The target is a PAS fold-3 protein from Penicillium, and the sequence shown may be just one domain of it.

Target sequence: MLLTGVAFLNQNDESIMVNRRFRELMTCCSARSFDCWSKPIHPEDYDRVATAYLETSRSKHDLRIEFRTRSQISLWRVLMLAPLDDIDLHRLSLSGGGFSALLQTLPKRRRLSRCKPKPPEKRKGS

Starting design, a minibinder of 91 residues: MSLLDELAKDAKEFFAEEIKKSKLDVDSIEIYLGEEGDDLVLSALFLDKNGNEIGNIEYDIDKKKIIKSPKSPVLPRNAKKFRKYFKEDLQ

Predicted starting complex, target first:
Amino acid sequence: MLLTGVAFLNQNDESIMVNRRFRELMTCCSARSFDCWSKPIHPEDYDRVATAYLETSRSKHDLRIEFRTRSQISLWRVLMLAPLDDIDLHRLSLSGGGFSALLQTLPKRRRLSRCKPKPPEKRKGS
Amino acid sequence: MSLLDELAKDAKEFFAEEIKKSKLDVDSIEIYLGEEGDDLVLSALFLDKNGNEIGNIEYDIDKKKIIKSPKSPVLPRNAKKFRKYFKEDLQ
């Protein structure tokens, strides 16, 4: 939990409670909506994450999605959403639904063996 | 297991230890999710067998440690009760 951002969201994608780490990971955000806390998402990943988030919000199913940040050193993060069950919704006084959210920065990889250089393409015509 | 279940489980051992140290005759605790400044905390309200509020401690979720409160039992801001443990559940 020490390095994990935690949020509880209502059905309108507004965060009703967050921990300090979640605020830190959302760098630009005093706002409590997806539009604000999604701003750090890398532009190449944004549509994929936004689409998955909206689909999860409508279907009320779990989501686990990894994405890069837009910083110069594109860090990887994981977002995990789970719908709150009826007991927890009642206890948090959330009518209409809600989610728990976990947000983490993934550790940097020491070796980049997944990033193989493309073989040089060289051809001499005859 | 829900996120609230995980938070309560993580804090449970810390609450049990503090109850033992306190010398208070605690019958049950009520656990609240709440805010202290910008921090998300769990607050445990200690109850005796008659239901009297006899103590309170807080657990900082980020630091994973107890934040002792010397004041009267006071709930954190936006407090929402989400679990209750009887002393049998704590050891």
């Amino acid at each position: 939990m020490l390095l994990t951002g935690v949020a509880f969201l209502n059905q309108n994608d507004e965060s009703i409670m967050v921990n300090r780490r979640f605020r830190e990971l959302m760098t630009c955000c005093s706002a409590r909506s997806f539009d604000c806390w999604s701003k750090p998402i890398h532009p190449e990943d944004y549509d994929r994450v936004a689409t998955a988030y909206l689909e999860t919000s409508r279907s009320k199913h779990d989501l686990r999605i990894e994405f890069r940040t837009r910083s110069q050193i594109s860090l990887w993060r994981v977002l995990m959403l789970a719908p709150l069950d009826d007991i927890d919704l009642h206890r948090l006084s959330l009518s209409g639904g809600g989610f728990s959210a976990l947000l983490q920065t993934l550790p940097k990889r020491r070796r980049l063996s997944r990033c193989k250089p493309k073989p040089p393409e060289k051809r001499k015509g005859s | 297991m829900s996120l609230l279940d995980e938070l309560a489980k993580d804090a449970k051992e810390f609450f049990a230890e503090e109850i033992k140290k306190s010398k208070l005759d605690v019958d049950s605790i009520e656990i609240y999710l709440g805010e202290e400044g910008d921090d998300l905390v769990l607050s445990a309200l200690f109850l005796d067998k008659n239901g009297n509020e006899i103590g309170n401690i807080e657990y900082d979720i980020d630091k994973k440690k107890i934040i002792k409160s010397p004041k009267s039992p006071v709930l954190p801001r936006n407090a929402k009760k989400f679990r209750k443990y009887f002393k049998e559940d704590l050891q």

The target site combines a largely hydrophobic strand surface, including F8, M17 and L102, with helical stretches carrying R20 and R23 in one region and D88, R91 and L92 in another. All structures here are computed rather than measured, as is each verdict on whether a change strengthens, weakens or maintains binding. Each mutant is made from, and compared with, the template, meaning the best design so far.

Problem. What does L4→F, in the binder's first helix, do to predicted affinity?

Solution. Predicted affinity is lower, so the template stays. Leucine rests against target F8, D88 and L92, whereas the phenylalanine mutant cannot be placed reliably. The aromatic ring may be too bulky for this spot.

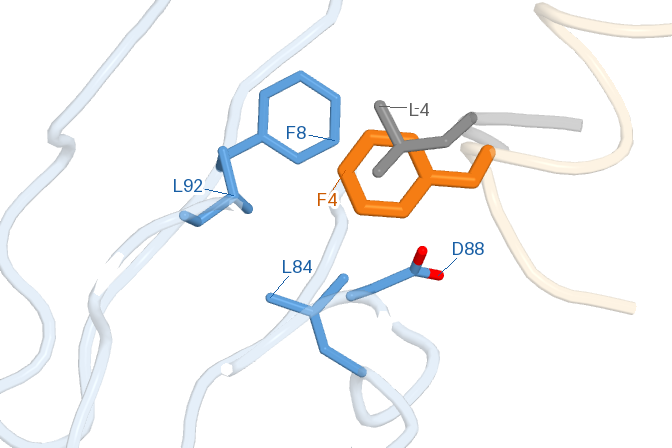
L4→F beside target F8, L84, D88 and L92, with the old side chain gray, the new one orange and target residues blue. Dashes in these pictures mark polar contacts in a single prediction; the text follows the consensus of the predictions, so the two can differ.

Problem. How does a mutant with L7→I in helix 1, D62→F in a loop and K64→W in strand 4 fare?

Solution. It is a far poorer predicted binder and is dropped. In the template, D62 hydrogen-bonds to target N19, while L7 and K64 only graze target F8 and L2, respectively. Phenylalanine cannot make that side-chain bond, a plausible cost, but the mutant's placement is uncertain and no single change can be blamed.

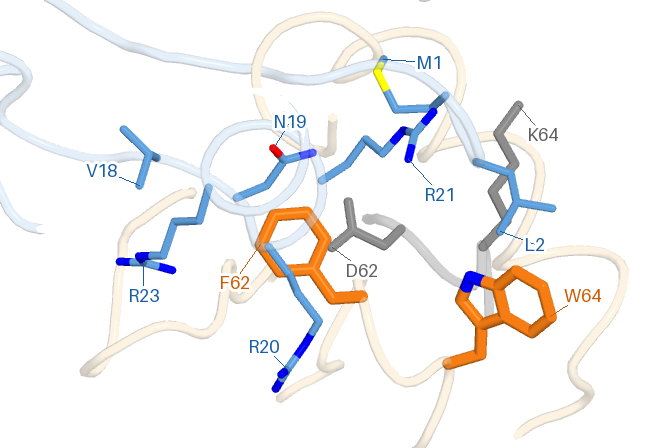
D62→F and K64→W, with the mutant laid onto the template's pose, near target M1, L2, N19, R20 and R21.

Problem. What follows from A8→I in helix 1?

Solution. The mutant is about level by the score, and alanine stays. Neither side chain stays in touch with the target, which probably explains the tolerance. Elsewhere, hydrogen bonds to the backbone of target R20 and R21 appear, and binder L4 loses contact with target L92.

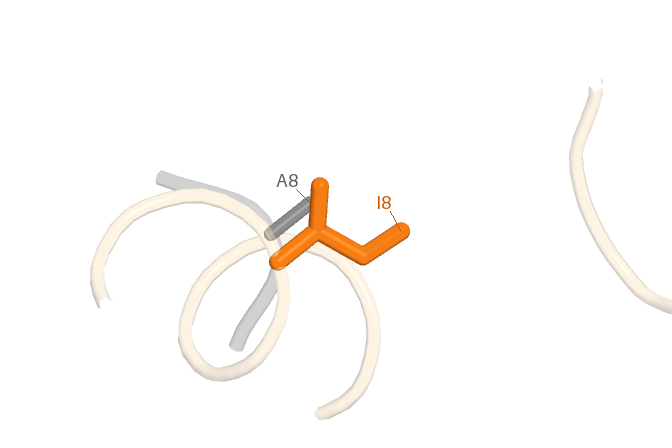
A8→I, with no target residue near enough to draw.

Problem. What happens when D38→E in a loop joins L40→H in strand 2 and F82→Y in strand 5?

Solution. The mutant greatly underperforms in silico and is set aside. In the template, L40 lies against target M17, V18 and N19, and the backbones of D38 and F82 hydrogen-bond to target R23 and R91. The mutant has no dependable placement. A polar histidine may suit the surface around target M17 poorly, though the other changes could contribute.

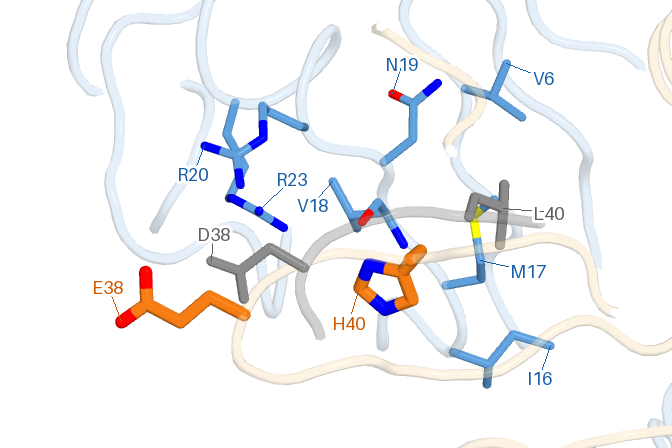
L40→H and D38→E near target M17, V18, N19, R20 and R23.

Problem. How do L4→I in helix 1 and I54→L in strand 3 perform together?

Solution. The mutant outperforms the template in silico and replaces it. I4 meets the same target residues as leucine, F8, D88 and L92, and position 54 has no lasting contact in either form. Binder D38 gains packing and a backbone hydrogen bond with target R20, plus a salt bridge to target R23. These indirect gains may account for the result, but neither change can be credited alone.

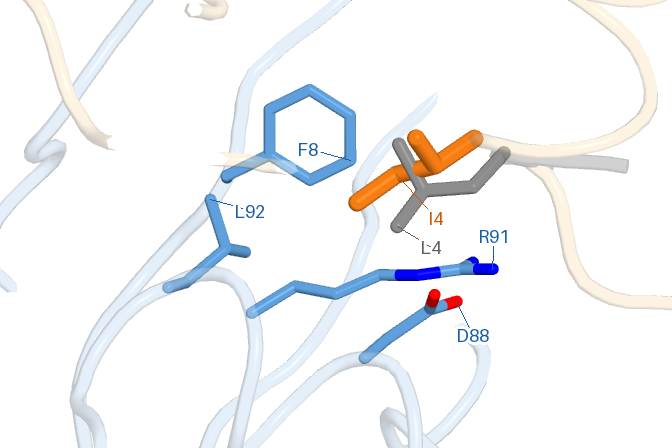
L4→I beside target F8, D88, R91 and L92.

Problem. What is the effect of K81→Q in strand 5?

Solution. Predicted affinity is far lower, and lysine is kept. K81 only brushes target R91, and the mutant's position on the target is uncertain. A positive charge is lost, but the contacts do not explain so large a drop.

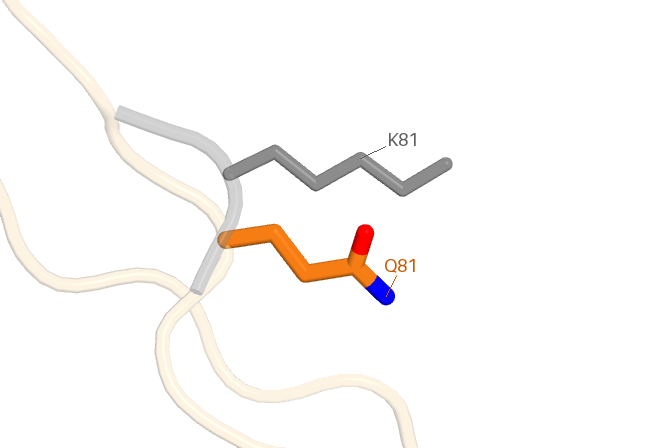
K81→Q, with no target residue close enough to show.

Problem. How does D5→N in helix 1 compare with the template?

Solution. It is far inferior by the score, so aspartate remains. D5 forms a salt bridge with target R91 while sitting near the like charge of target D88. Asparagine has a similar shape but no charge, and yields no reliable complex. This suggests that the attraction to the arginine outweighs the nearby repulsion.

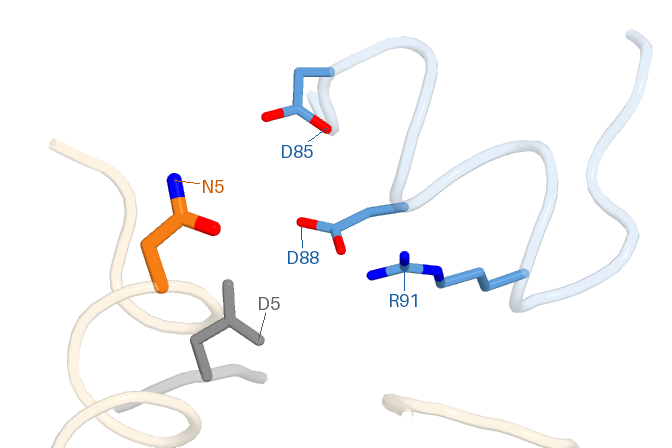
D5→N beside target D85, D88 and R91.

Problem. What comes of combining three strand changes, E35→K, L40→I and K81→R?

Solution. The result is a much poorer predicted binder, and none is kept. In the template, E35 leans on target M17, L40 covers target V6, M17, V18 and N19, and K81 skims target R91. The mutant's contacts cannot be trusted. Charge reversal at 35, altered branching at 40 or the larger side chain at 81 could each be responsible.

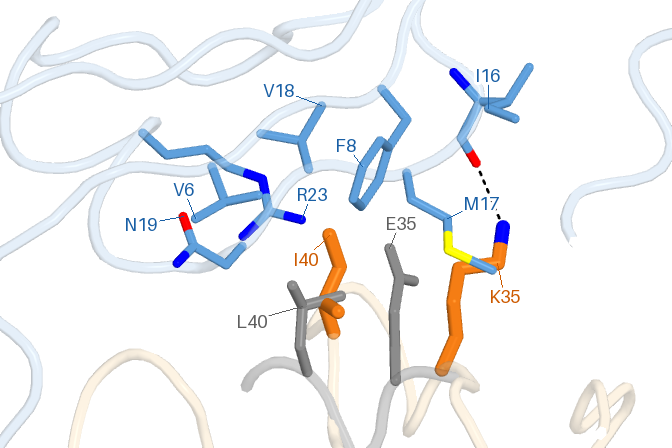
L40→I and E35→K near target V6, I16, M17, V18 and N19.

Problem. Where does F82→V, in strand 5, leave predicted affinity?

Solution. Predicted affinity is far higher, and this mutant becomes the template. Phenylalanine lies against target R91; valine keeps that contact and adds a hydrogen bond from its backbone. Binder I4 now reaches target R91 too, although binder D38 and L40 lose packing with target R20 and V18, respectively. The smaller side chain may let the arginine settle closer to the binder.

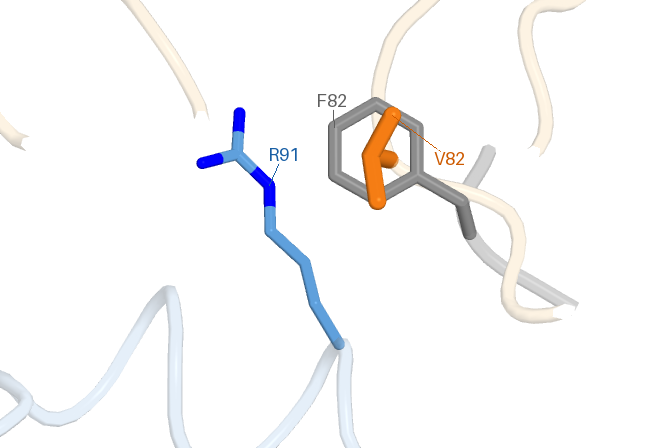
F82→V beside target R91.

Problem. How does the loop change D62→Y fare?

Solution. It underperforms in silico and is discarded. Aspartate touches and hydrogen-bonds to target N19, and its backbone bonds to that of target L2. Tyrosine trades these for packing against target L3 and R21. Elsewhere, binder D39 gains a bond to the backbone of target R20, and binder N78 loses its packing with target M17. The ring's contacts apparently do not repay the lost polar ones.

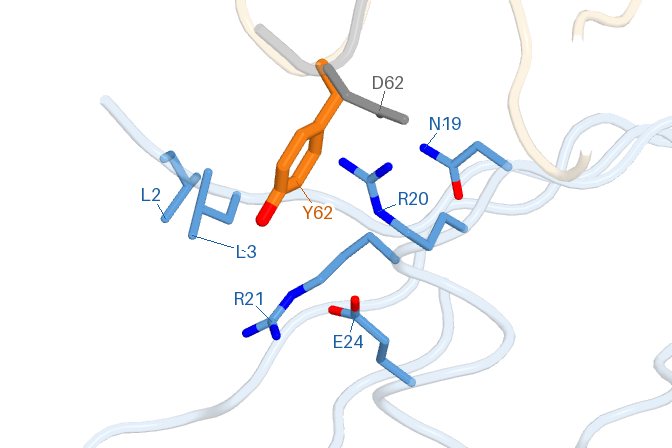
D62→Y near target L2, L3, N19, R20 and R21.

Problem. What does D38→Y, in another loop, do?

Solution. Predicted affinity is essentially unchanged, and the template stands. Both residues make a main-chain hydrogen bond with target R20, and tyrosine also rests on target R23. That bond needs no particular side chain, which may be why the swap is tolerated.

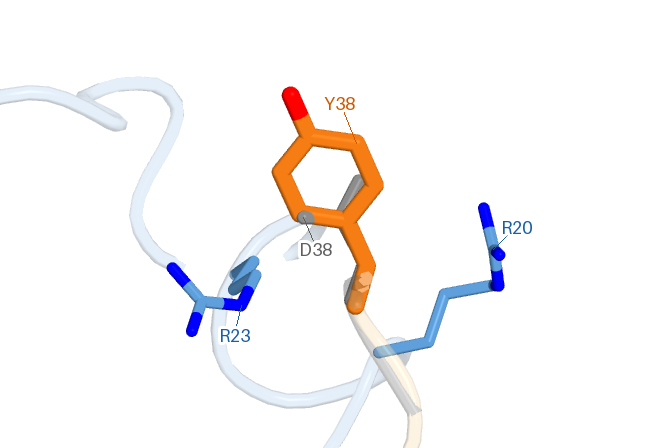
D38→Y beside target R20 and R23.

Problem. How do G34→F and E35→R in strand 1 perform with K80→R in strand 5?

Solution. By the score the mutant is far inferior, so it is dropped. Position 34 grazes target M17 either way. Where E35 has only light contacts, R35 touches target I16 and bonds to its backbone, but approaches the positive target R32. Position 80 moves from target L92 to R91 and S93. Despite some gains elsewhere, binder L33 loses its packing with target F8, and main-chain bonds to target L2 and R20 disappear. Repulsion and a shifted fit may both contribute.

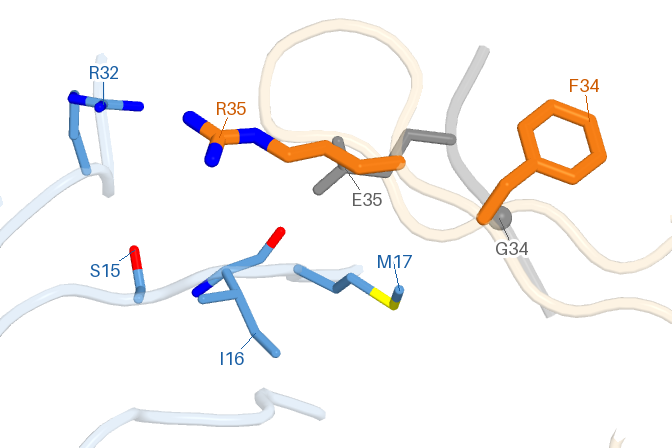
E35→R and G34→F, with the template laid onto the mutant's pose, near target S15, I16, M17 and R32.

Problem. What results from I4→L in helix 1, K63→D in a loop and R83→Q in strand 5?

Solution. This is a better predicted binder, and all three changes enter the template. L4 keeps isoleucine's contacts with target F8, D88, R91 and L92. Whereas K63 has no lasting partner, D63 forms a salt bridge with target R20, and Q83 removes a positive charge from beside target R91. Binder D60 and D39 gain salt bridges to target R20 and R23, respectively, while a few contacts go, including binder V82's packing with target R91. Better charge matching is a likely reason, though no change is tested alone.

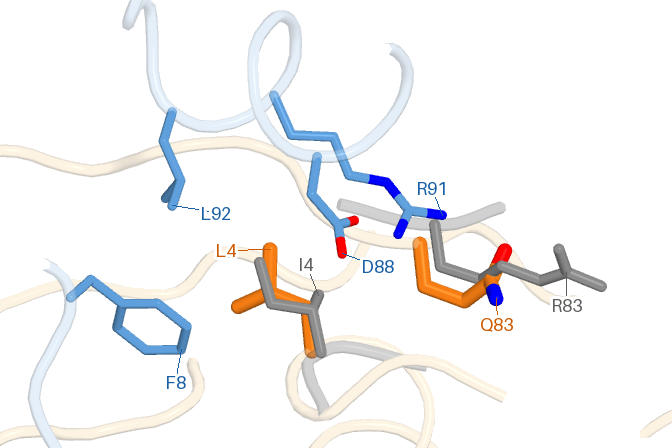
I4→L and R83→Q near target F8, D88, R91 and L92.

Problem. How does Y85→F in strand 5 compare?

Solution. Mutant and template perform about equally in silico, so tyrosine stays. Neither ring engages the target consistently, and the hydroxyl seems to matter little.

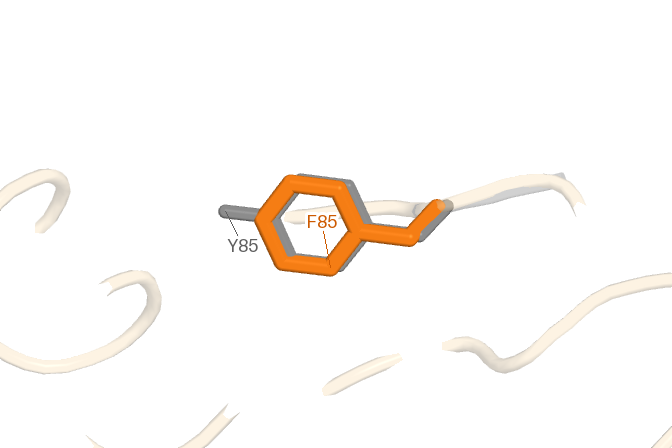
Y85→F, with no target residue within drawing range.

Problem. What is the effect of E35→A in strand 1 together with N78→T in a loop?

Solution. Predicted affinity is much lower, and neither change is kept. E35 lightly touches target I16 and M17, and N78 skims the same methionine; their replacements make no consistent contact. Such faint contacts do not readily explain the size of the loss.

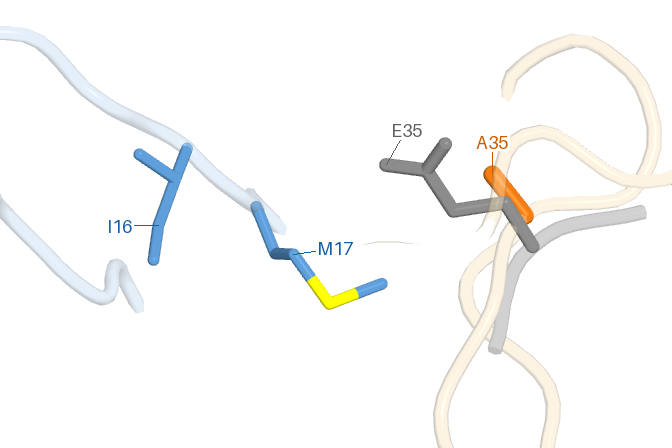
E35→A beside target I16 and M17.

Problem. How does a mutant with E35→I in strand 1, D39→Y in strand 2 and D62→I in a loop fare?

Solution. It is a far poorer predicted binder, leaving the template in place. I35 rests more fully on target M17 than glutamate does. However, Y39 gives up salt bridges to target R20 and R23, and I62 exchanges hydrogen bonds to target N19 and the backbone of R20 and R21 for contact with target V6. Helix 1 gains bonds to target D88 and R91 but loses its packing with target L102. Removing the two aspartates is a plausible cause, though the changes cannot be separated.

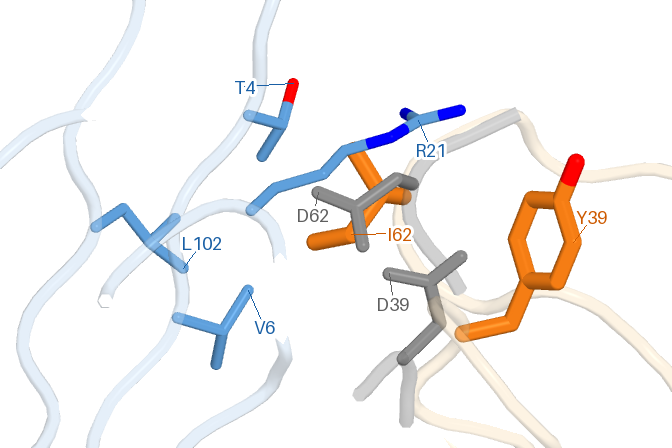
D62→I and D39→Y, with the template laid onto the mutant's pose, near target T4, V6, R21 and L102.

The best design overall carries I54→L, K63→D, F82→V and R83→Q, with position 4 back at leucine. It is a far better predicted binder than the start, and its interface is modelled with confidence.

Final design: MSLLDELAKDAKEFFAEEIKKSKLDVDSIEIYLGEEGDDLVLSALFLDKNGNELGNIEYDIDDKKIIKSPKSPVLPRNAKKVQKYFKEDLQ

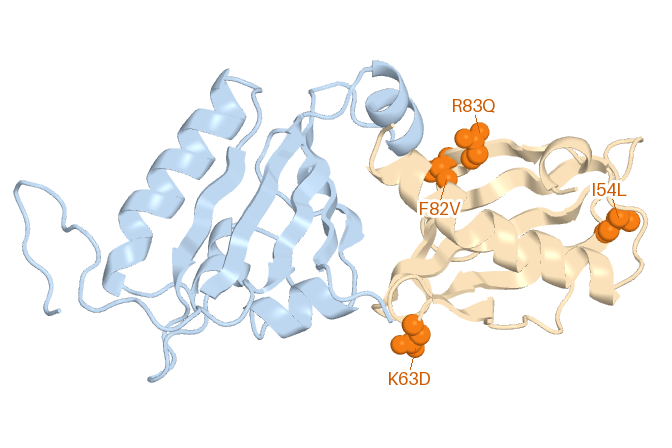
The whole final complex, with the target pale blue, the binder pale orange and side chains that differ from the start as orange spheres.

The predictions favor aliphatic side chains over the target's hydrophobic surface: binder L3 on target F8, S100 and L102, leucine or isoleucine at position 4 on target F8 and L92, and binder L33 and L40 around target M17. They also favor acids facing the target's arginines, with binder D39, D60 and D63 around R20, D39 also reaching R23, and D5 paired with R91. Binder D62 supplies hydrogen bonds to target N19 and the neighboring backbone. Near target R91, a compact valine is preferred at binder position 82, and a neutral residue at 83 may help.

The predictions argue against aromatic rings at binder positions 4 and 62 and against neutralizing D5 or K81. Binder E35 and L40 are also best left alone, although they are changed only alongside other residues.